# Fitting a minibinder to a RelE/ParE family toxin

How does a small protein grip a surface that is part exposed backbone, part grease and part charge? This site, on a type II toxin-antitoxin system RelE/ParE family toxin from Negativicutes, sets a strand edge beside helices bearing both hydrophobic and polar side chains. Covering the hydrophobic ones is favorable, but a polar group that loses its water needs a new partner.

The target sequence: MSSKFDIRFFQTASGRVPVQEYLDTLATTNKDSYITVLTYIKMLAKQGSMLGFPYVRKMQGNVWELRPKSERVLYCCIEGNTIYLLHAFSKKSNKTPAKELKTALQRYKQLIQG

The starting design, a 67-residue minibinder: MKEEKIKKIVKEFDDVPNARIHIGYLRIFYGTRLFIFDIDKGKFLVEPFPIDDPSFKKFVKKIKEVK

Backbone model:
Amino acid sequence: MSSKFDIRFFQTASGRVPVQEYLDTLATTNKDSYITVLTYIKMLAKQGSMLGFPYVRKMQGNVWELRPKSERVLYCCIEGNTIYLLHAFSKKSNKTPAKELKTALQRYKQLIQG
Amino acid sequence: MKEEKIKKIVKEFDDVPNARIHIGYLRIFYGTRLFIFDIDKGKFLVEPFPIDDPSFKKFVKKIKEVK
Repeated sequence: MSSKFDIRFFQTASGRVPVQEYLDTLATTNKDSYITVLTYIKMLAKQGSMLGFPYVRKMQGNVWELRPKSERVLYCCIEGNTIYLLHAFSKKSNKTPAKELKTALQRYKQLIQG
Repeated sequence: MKEEKIKKIVKEFDDVPNARIHIGYLRIFYGTRLFIFDIDKGKFLVEPFPIDDPSFKKFVKKIKEVK
């Protein structure tokens, strides 16, 4: 079945790919979480933010949060059907720490300024 | 094994996207685009959007043909 959304990684000016690095690490440190994150990315590719809570949640501005178990992937949707995976982390509480959201918001701003 | 066949194909296509193989999944990275293939099921979880690149098209075809 075809994906409706084009999934992309955010890439820093220096060429780093933070969410790819996160996935590489997760694959070696928590197999079940890795599989779950990939499954949620599949769901995101098919439905985008129409998945709704508790699978996704709108954060601030144009930044959203994908919620696979205890993992979090902050993303945005631009130009209709392109989703950028901006930042990812393992949650330690029910609230997303301000620093994680700030990182994703800064990366979103970089995408739209280019 | 399917995974070993997939690894050989990935090596064969050095000038095509970066790939990662972990826990039965192949993550394919073309530019900033992410695709995900379930090796055991022989199906994409995140399918490639059409890309006008003959080498990449050939790579995807070979990956899908693994039994």

Every structure and effect described here comes from a computed assessment of the interface, not from measurement. Each trial is compared with the parent, the best design so far.

## Ile23Asn

In a binder loop, Ile23 rests against target Ala27, Lys31, Tyr34 and Ile35. Is Ile23Asn a gain-of-affinity substitution?

No, predicted affinity is about unchanged, and the parent stays. Asparagine keeps target Lys31 and Tyr34, loses Ile35 and hydrogen-bonds to the Ala27 backbone, while binder Thr32 gains a bond to target Arg8. The polar gains may offset the lost packing.

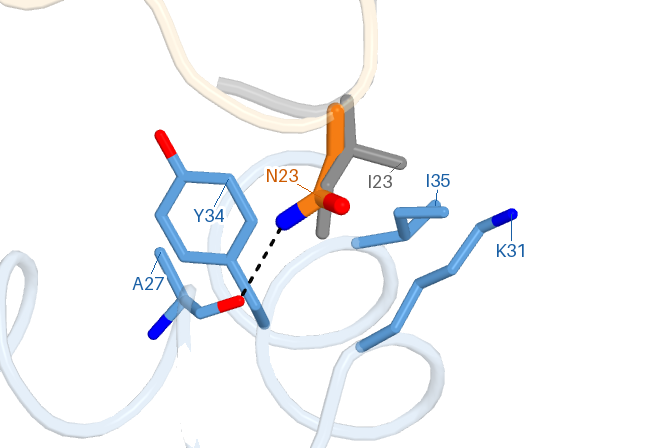
Ile23Asn, with the old side chain gray, the new one orange, and target Ala27, Lys31, Tyr34 and Ile35 blue. Each close-up shows one of several predicted models, with close polar atoms joined by dashes; some don't hold up in repeat predictions, and the text doesn't count them.

## Arg27Ile

On the binder's second strand, Arg27 forms a salt bridge with target Asp24, hydrogen-bonds to Gln20 and Tyr34, and lies against Leu23 and Tyr34. Is Arg27Ile harmful or helpful?

Very harmful, the prediction suggests. Isoleucine touches only target Tyr34. Binder His22 picks up a hydrogen bond to target Asp24, but that seems a poor replacement for arginine's polar network.

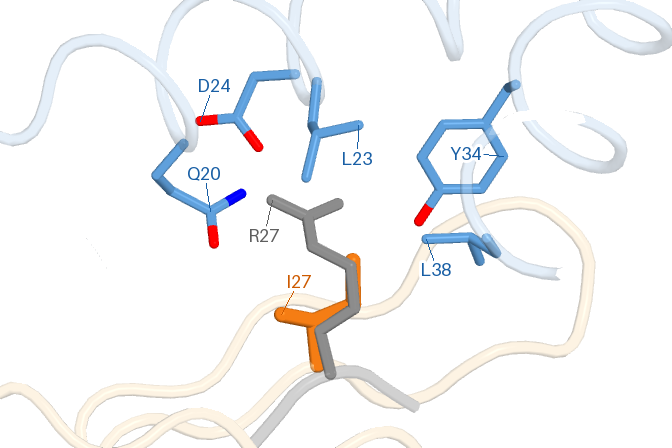
Arg27Ile with target Gln20, Leu23, Asp24, Tyr34 and Leu38.

## Tyr25Thr, Arg33Gln and Ile36Tyr

On the binder's strands, Tyr25 covers target Ile35 and Leu38, and binder Ile36 also meets that leucine. Binder Arg33 pairs with target Asp6 beside the like-charged Arg8. Should we expect Tyr25Thr, Arg33Gln and Ile36Tyr to boost binding?

No, expect a steep decline. The variant cannot be placed reliably on the target. Disturbed hydrophobic packing and a lost charge are both plausible causes, but they cannot be separated.

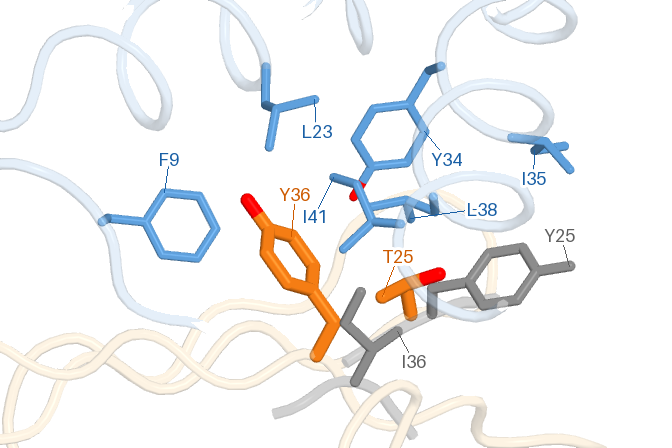
Ile36Tyr and Tyr25Thr with target Phe9, Leu23, Tyr34, Ile35, Leu38 and Ile41.

## His22Phe and Arg33Lys

His22, on the binder's first strand, touches target Ala27 and Tyr34, while binder Arg33 bridges to target Asp6. Do His22Phe and Arg33Lys bring a gain of affinity?

No, they sharply reduce predicted affinity. Keeping a ring and a positive charge looks conservative, yet no dependable binding arrangement emerges, so contacts cannot tell us which substitution is responsible.

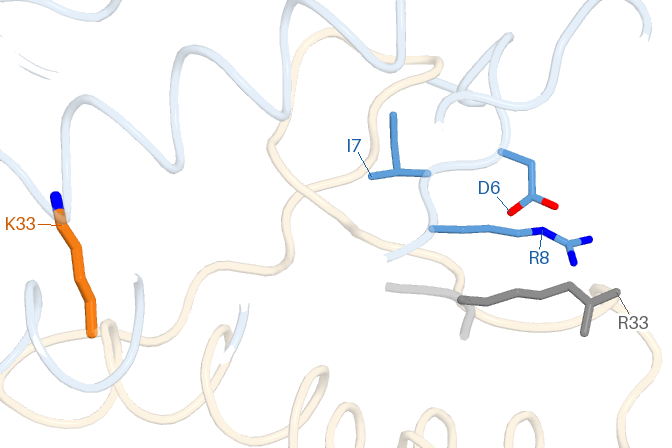
Arg33Lys, laid onto the parent's pose, with target Asp6, Ile7 and Arg8.

## Arg20Gly, Glu47Val and Phe49Leu

Binder Arg20 forms a salt bridge with target Asp24. In a binder loop, Glu47 hydrogen-bonds to target Ser2 and Ser3, and Phe49 leans on target Phe5 and Asp6. Are Arg20Gly, Glu47Val and Phe49Leu harmful or helpful?

Severely harmful, by prediction, and the binder's placement becomes uncertain. Removing two charged side chains and a ring may loosen several attachments at once.

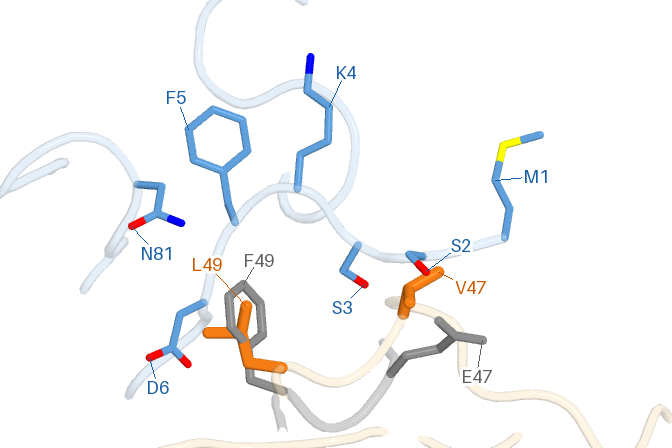
Phe49Leu and Glu47Val, laid onto the parent's pose, with target Ser2, Ser3, Phe5 and Asp6.

## Arg27Thr

Binder Arg27 reaches target Gln20, Leu23, Asp24 and Tyr34. Should we expect Arg27Thr, with its small polar side chain, to boost binding?

No, expect a decline. Threonine only grazes target Tyr34, and binder Ile23 loses target Ile35, although binder His22 bonds to target Asp24. Threonine is probably too short to do arginine's work in this parent.

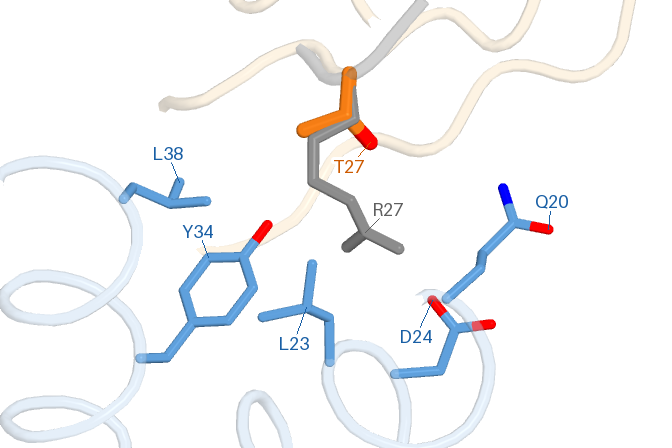
Arg27Thr with target Gln20, Leu23, Asp24, Tyr34 and Leu38.

## Glu47Val

Binder Glu47 hydrogen-bonds to the side chain and backbone of target Ser2, and through its own backbone to Ser3. Is Glu47Val alone a gain-of-affinity substitution?

No, it greatly reduces predicted affinity and leaves no trustworthy pose. Valine's side chain cannot hydrogen-bond, so a hold on the target's amino terminus is probably lost. This substitution could by itself account for the decline of the earlier trio containing it.

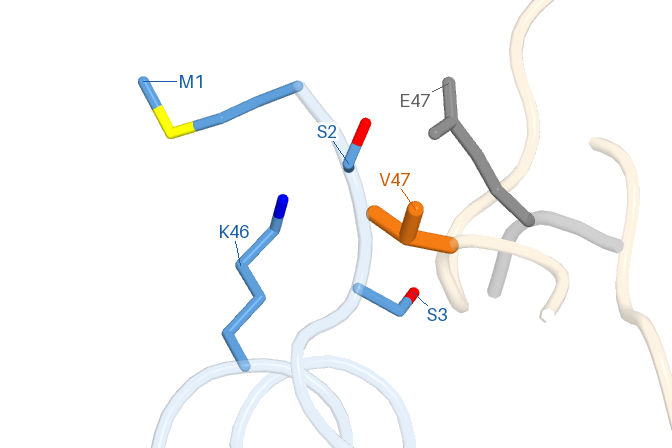
Glu47Val, laid onto the parent's pose, with target Met1, Ser2, Ser3 and Lys46.

## Ile23His

Binder Ile23 still sits against target Ala27, Lys31, Tyr34 and Ile35. Is Ile23His harmful or helpful?

Helpful, the prediction indicates, and this variant becomes the parent. Histidine hydrogen-bonds to the backbone of target Ala27 and touches Lys31 and Tyr34, while binder Leu34 gains target Ile41. Asparagine has the same local partners without the benefit, so the hydrogen bond alone is no explanation. Perhaps the ring fits better.

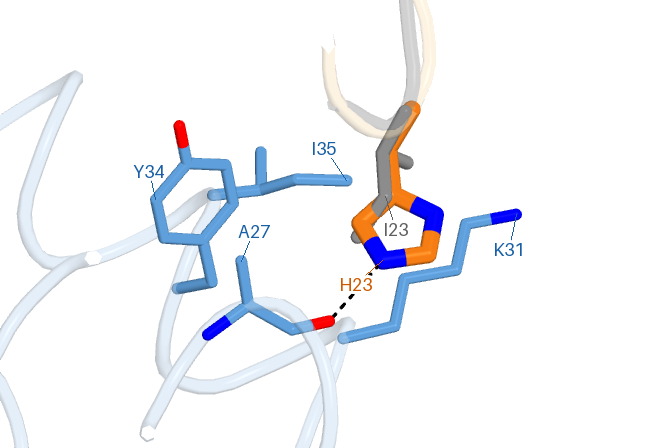
Ile23His with target Ala27, Lys31, Tyr34 and Ile35.

## His22Tyr and Phe29Arg

Binder His22 contacts target Ala27 and Tyr34, and Phe29, on the binder's second strand, meets target Phe9. Should we expect His22Tyr and Phe29Arg to boost binding?

Yes, a boost is predicted, and both are carried forward. Tyrosine keeps the old contacts and adds target Thr28. Arginine lies along target Phe9, Val17 and Gln20 and hydrogen-bonds to Gln20, as binder Asn18 now does, though binder Glu47 loses a bond to target Ser2. Arginine's hydrocarbon stem and polar tip may suit this mixed patch, but either substitution could supply the gain.

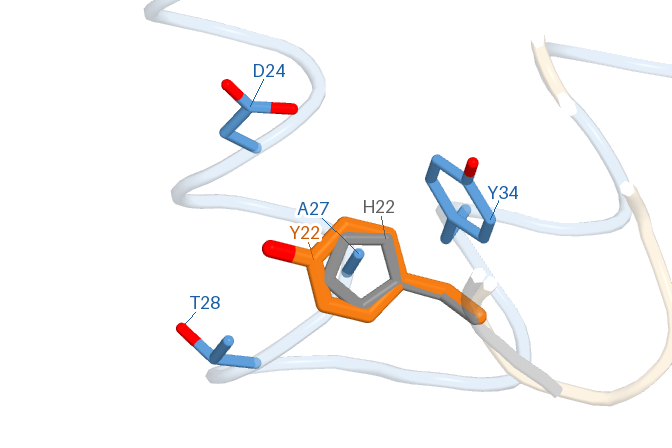
His22Tyr with target Asp24, Ala27, Thr28 and Tyr34.

## Asn18Val, Arg20Lys and Leu34Tyr

Binder Asn18 bonds to target Gln20, and binder Arg20 to target Asp24. Leu34, on the binder's third strand, pairs backbones with target Ile7 and nestles among Ile7, Phe9 and Ile41. Do Asn18Val, Arg20Lys and Leu34Tyr bring a gain of affinity?

No, predicted affinity falls sharply. Valine makes no lasting contact, while lysine preserves the salt bridge. Tyrosine keeps the backbone bond and target Phe9 but exchanges packing against Ile7 and Ile41 for a bond to Gln20. Binder Arg29 loses target Phe9 and Val17, so the larger ring may be crowding it, though this trial isolates no cause.

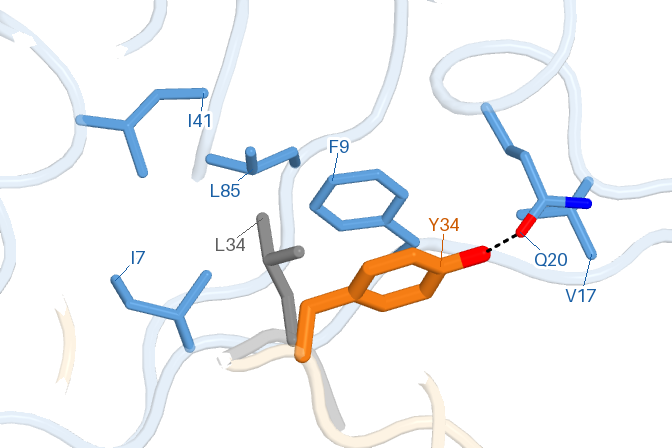
Leu34Tyr with target Ile7, Phe9, Val17, Gln20 and Ile41.

## Arg27Thr, Thr32Asn and Phe49Lys

Binder Arg27 now engages target Leu23, Asp24 and Tyr34. In the binder's loops, Thr32 pairs backbones with target Phe9, and Phe49 touches target Phe5 and Asp6. Are Arg27Thr, Thr32Asn and Phe49Lys harmful or helpful?

Neither, by prediction, so the parent stays. Threonine meets target Leu38, asparagine adds target Arg8 and Gln11, and lysine shifts to target Ser2. Hydrogen bonds to target Gln20 are lost, but binder Tyr22 bonds to target Asp24, possibly covering for the missing arginine.

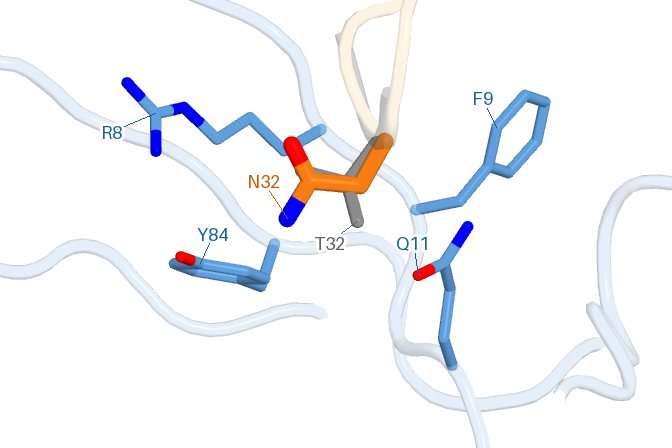
Thr32Asn with target Arg8, Phe9, Gln11 and Tyr84.

## Thr32Asn

Binder Thr32 holds target Phe9 through its backbone. Should we expect Thr32Asn alone to boost binding?

No, expect little change, and the substitution is not kept. The backbone bond survives, asparagine touches target Arg8 and Gln11, and the backbone of binder Gly31 bonds to target Gln11. Such polar contacts may barely repay the cost of displacing water.

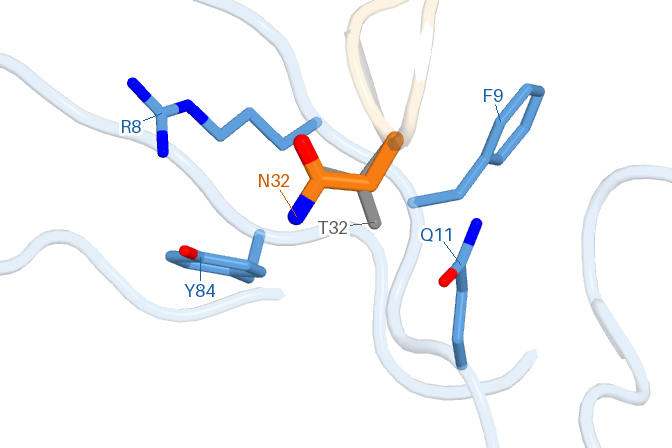
Thr32Asn beside target Arg8, Phe9, Gln11 and Tyr84.

## Pro17Ala, Thr32Asn and Lys64Glu

Neither Pro17, in a binder loop, nor Lys64, in its second helix, steadily touches the target, while binder Thr32 bonds to target Phe9. Do Pro17Ala, Thr32Asn and Lys64Glu bring a gain of affinity?

Yes, predicted affinity improves, and all three enter the parent. The new contacts match those of Thr32Asn alone, and the alanine and glutamate find no steady partner, so contacts do not explain the gain. An indirect effect on loop shape or overall charge is possible.

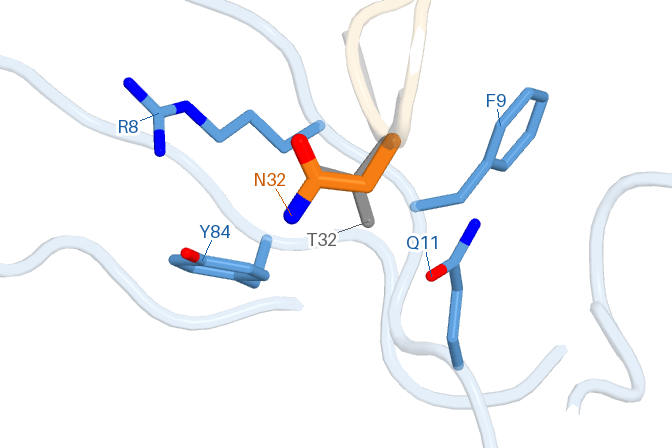
Thr32Asn near target Arg8, Phe9, Gln11 and Tyr84.

## Tyr25Asp, Arg33Lys and Leu45Ile

Binder Tyr25 covers target Ile35 and Leu38, binder Arg33 lies against target Arg8, and Leu45, on the binder's fourth strand, touches target Lys42. Are Tyr25Asp, Arg33Lys and Leu45Ile harmful or helpful?

Harmful, the prediction suggests. Lysine and isoleucine keep their predecessors' contacts. Aspartate gains a salt bridge with target Lys42 but lets go of Ile35, and binder Arg27 and Leu34 lose some packing. New contacts from binder His23 and Ile36 seem not to compensate. Placing a charge on a hydrophobic patch is a plausible, unproven cause.

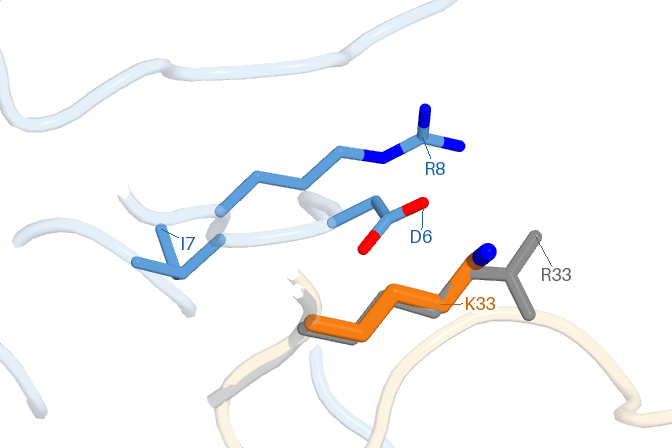
Arg33Lys with target Asp6, Ile7 and Arg8.

## Lys43Glu and Phe49Lys

Lys43, on the binder's fourth strand, has no regular target partner, and binder Phe49 now touches only target Asp6. Should we expect Lys43Glu and Phe49Lys to boost binding?

No, expect about the same binding, and neither is kept. The new glutamate remains unpartnered. The new lysine hydrogen-bonds to the backbone of target Ser3 and Lys4, and binder Glu47 to that of target Ser3, perhaps an even trade for the ring's packing.

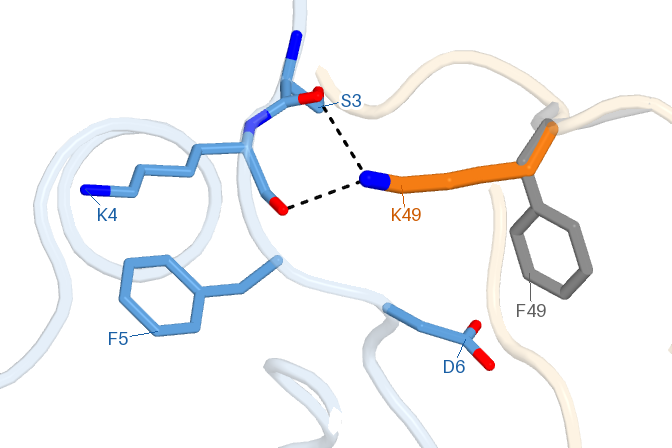
Phe49Lys with target Ser3, Lys4, Phe5 and Asp6.

## Arg27Thr and Ile63Val

Binder Arg27 bridges to target Asp24, bonds to Tyr34 and lies against Leu23, Tyr34 and Leu38. Ile63, in the binder's second helix, makes no persistent target contact. Do Arg27Thr and Ile63Val bring a gain of affinity?

No, predicted affinity is essentially unchanged, and the parent stays. Threonine touches only target Leu38, and binder Tyr22 again bonds to and packs against target Asp24. Tyrosine may compensate better than the original histidine, though other residues differ too.

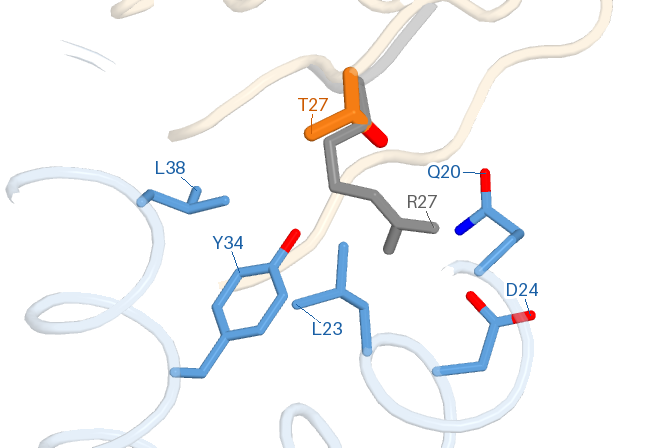
Arg27Thr beside target Gln20, Leu23, Asp24, Tyr34 and Leu38.

## What this target wants

The best design carries Pro17Ala, His22Tyr, Ile23His, Phe29Arg, Thr32Asn and Lys64Glu. It is predicted to bind far better than the start, with a confidently modelled interface.

Its sequence: MKEEKIKKIVKEFDDVANARIYHGYLRIRYGNRLFIFDIDKGKFLVEPFPIDDPSFKKFVKKIEEVK

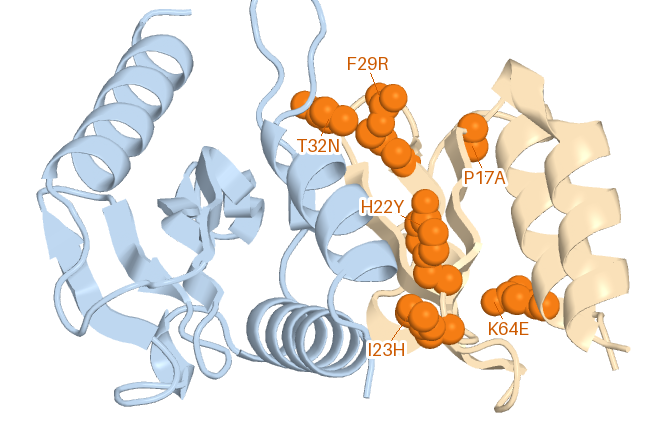
The final complex, with the target pale blue, the binder pale orange and the substituted side chains as orange spheres.

The predictions favor backbone pairing from binder positions 32 and 34 to target Phe9 and Ile7, backed by hydrophobic packing: binder Leu34 against target Ile7, Phe9 and Ile41, binder Tyr25 and Ile36 over target Leu38, and binder Val46 against target Ile41 and Ala45.

Around that center, they favor side chains that combine packing with polarity. Binder Tyr22 and His23 sit near target Ala27 and Tyr34, binder Arg29 spans target Phe9 and Gln20, and binder Glu47 holds the target's amino terminus. Target Asp24 takes salt bridges from binder Arg20 and Arg27, although threonine at 27 appears tolerable in the later parents. Binder position 49 seems to accept a ring or a lysine.

The predictions argue against valine at binder position 47, and against shortening Arg27 without support from its neighbors. Less certainly, since these changes come in groups, they disfavor small polar residues at binder position 25, tyrosine at 34 or 36, and replacing Arg33.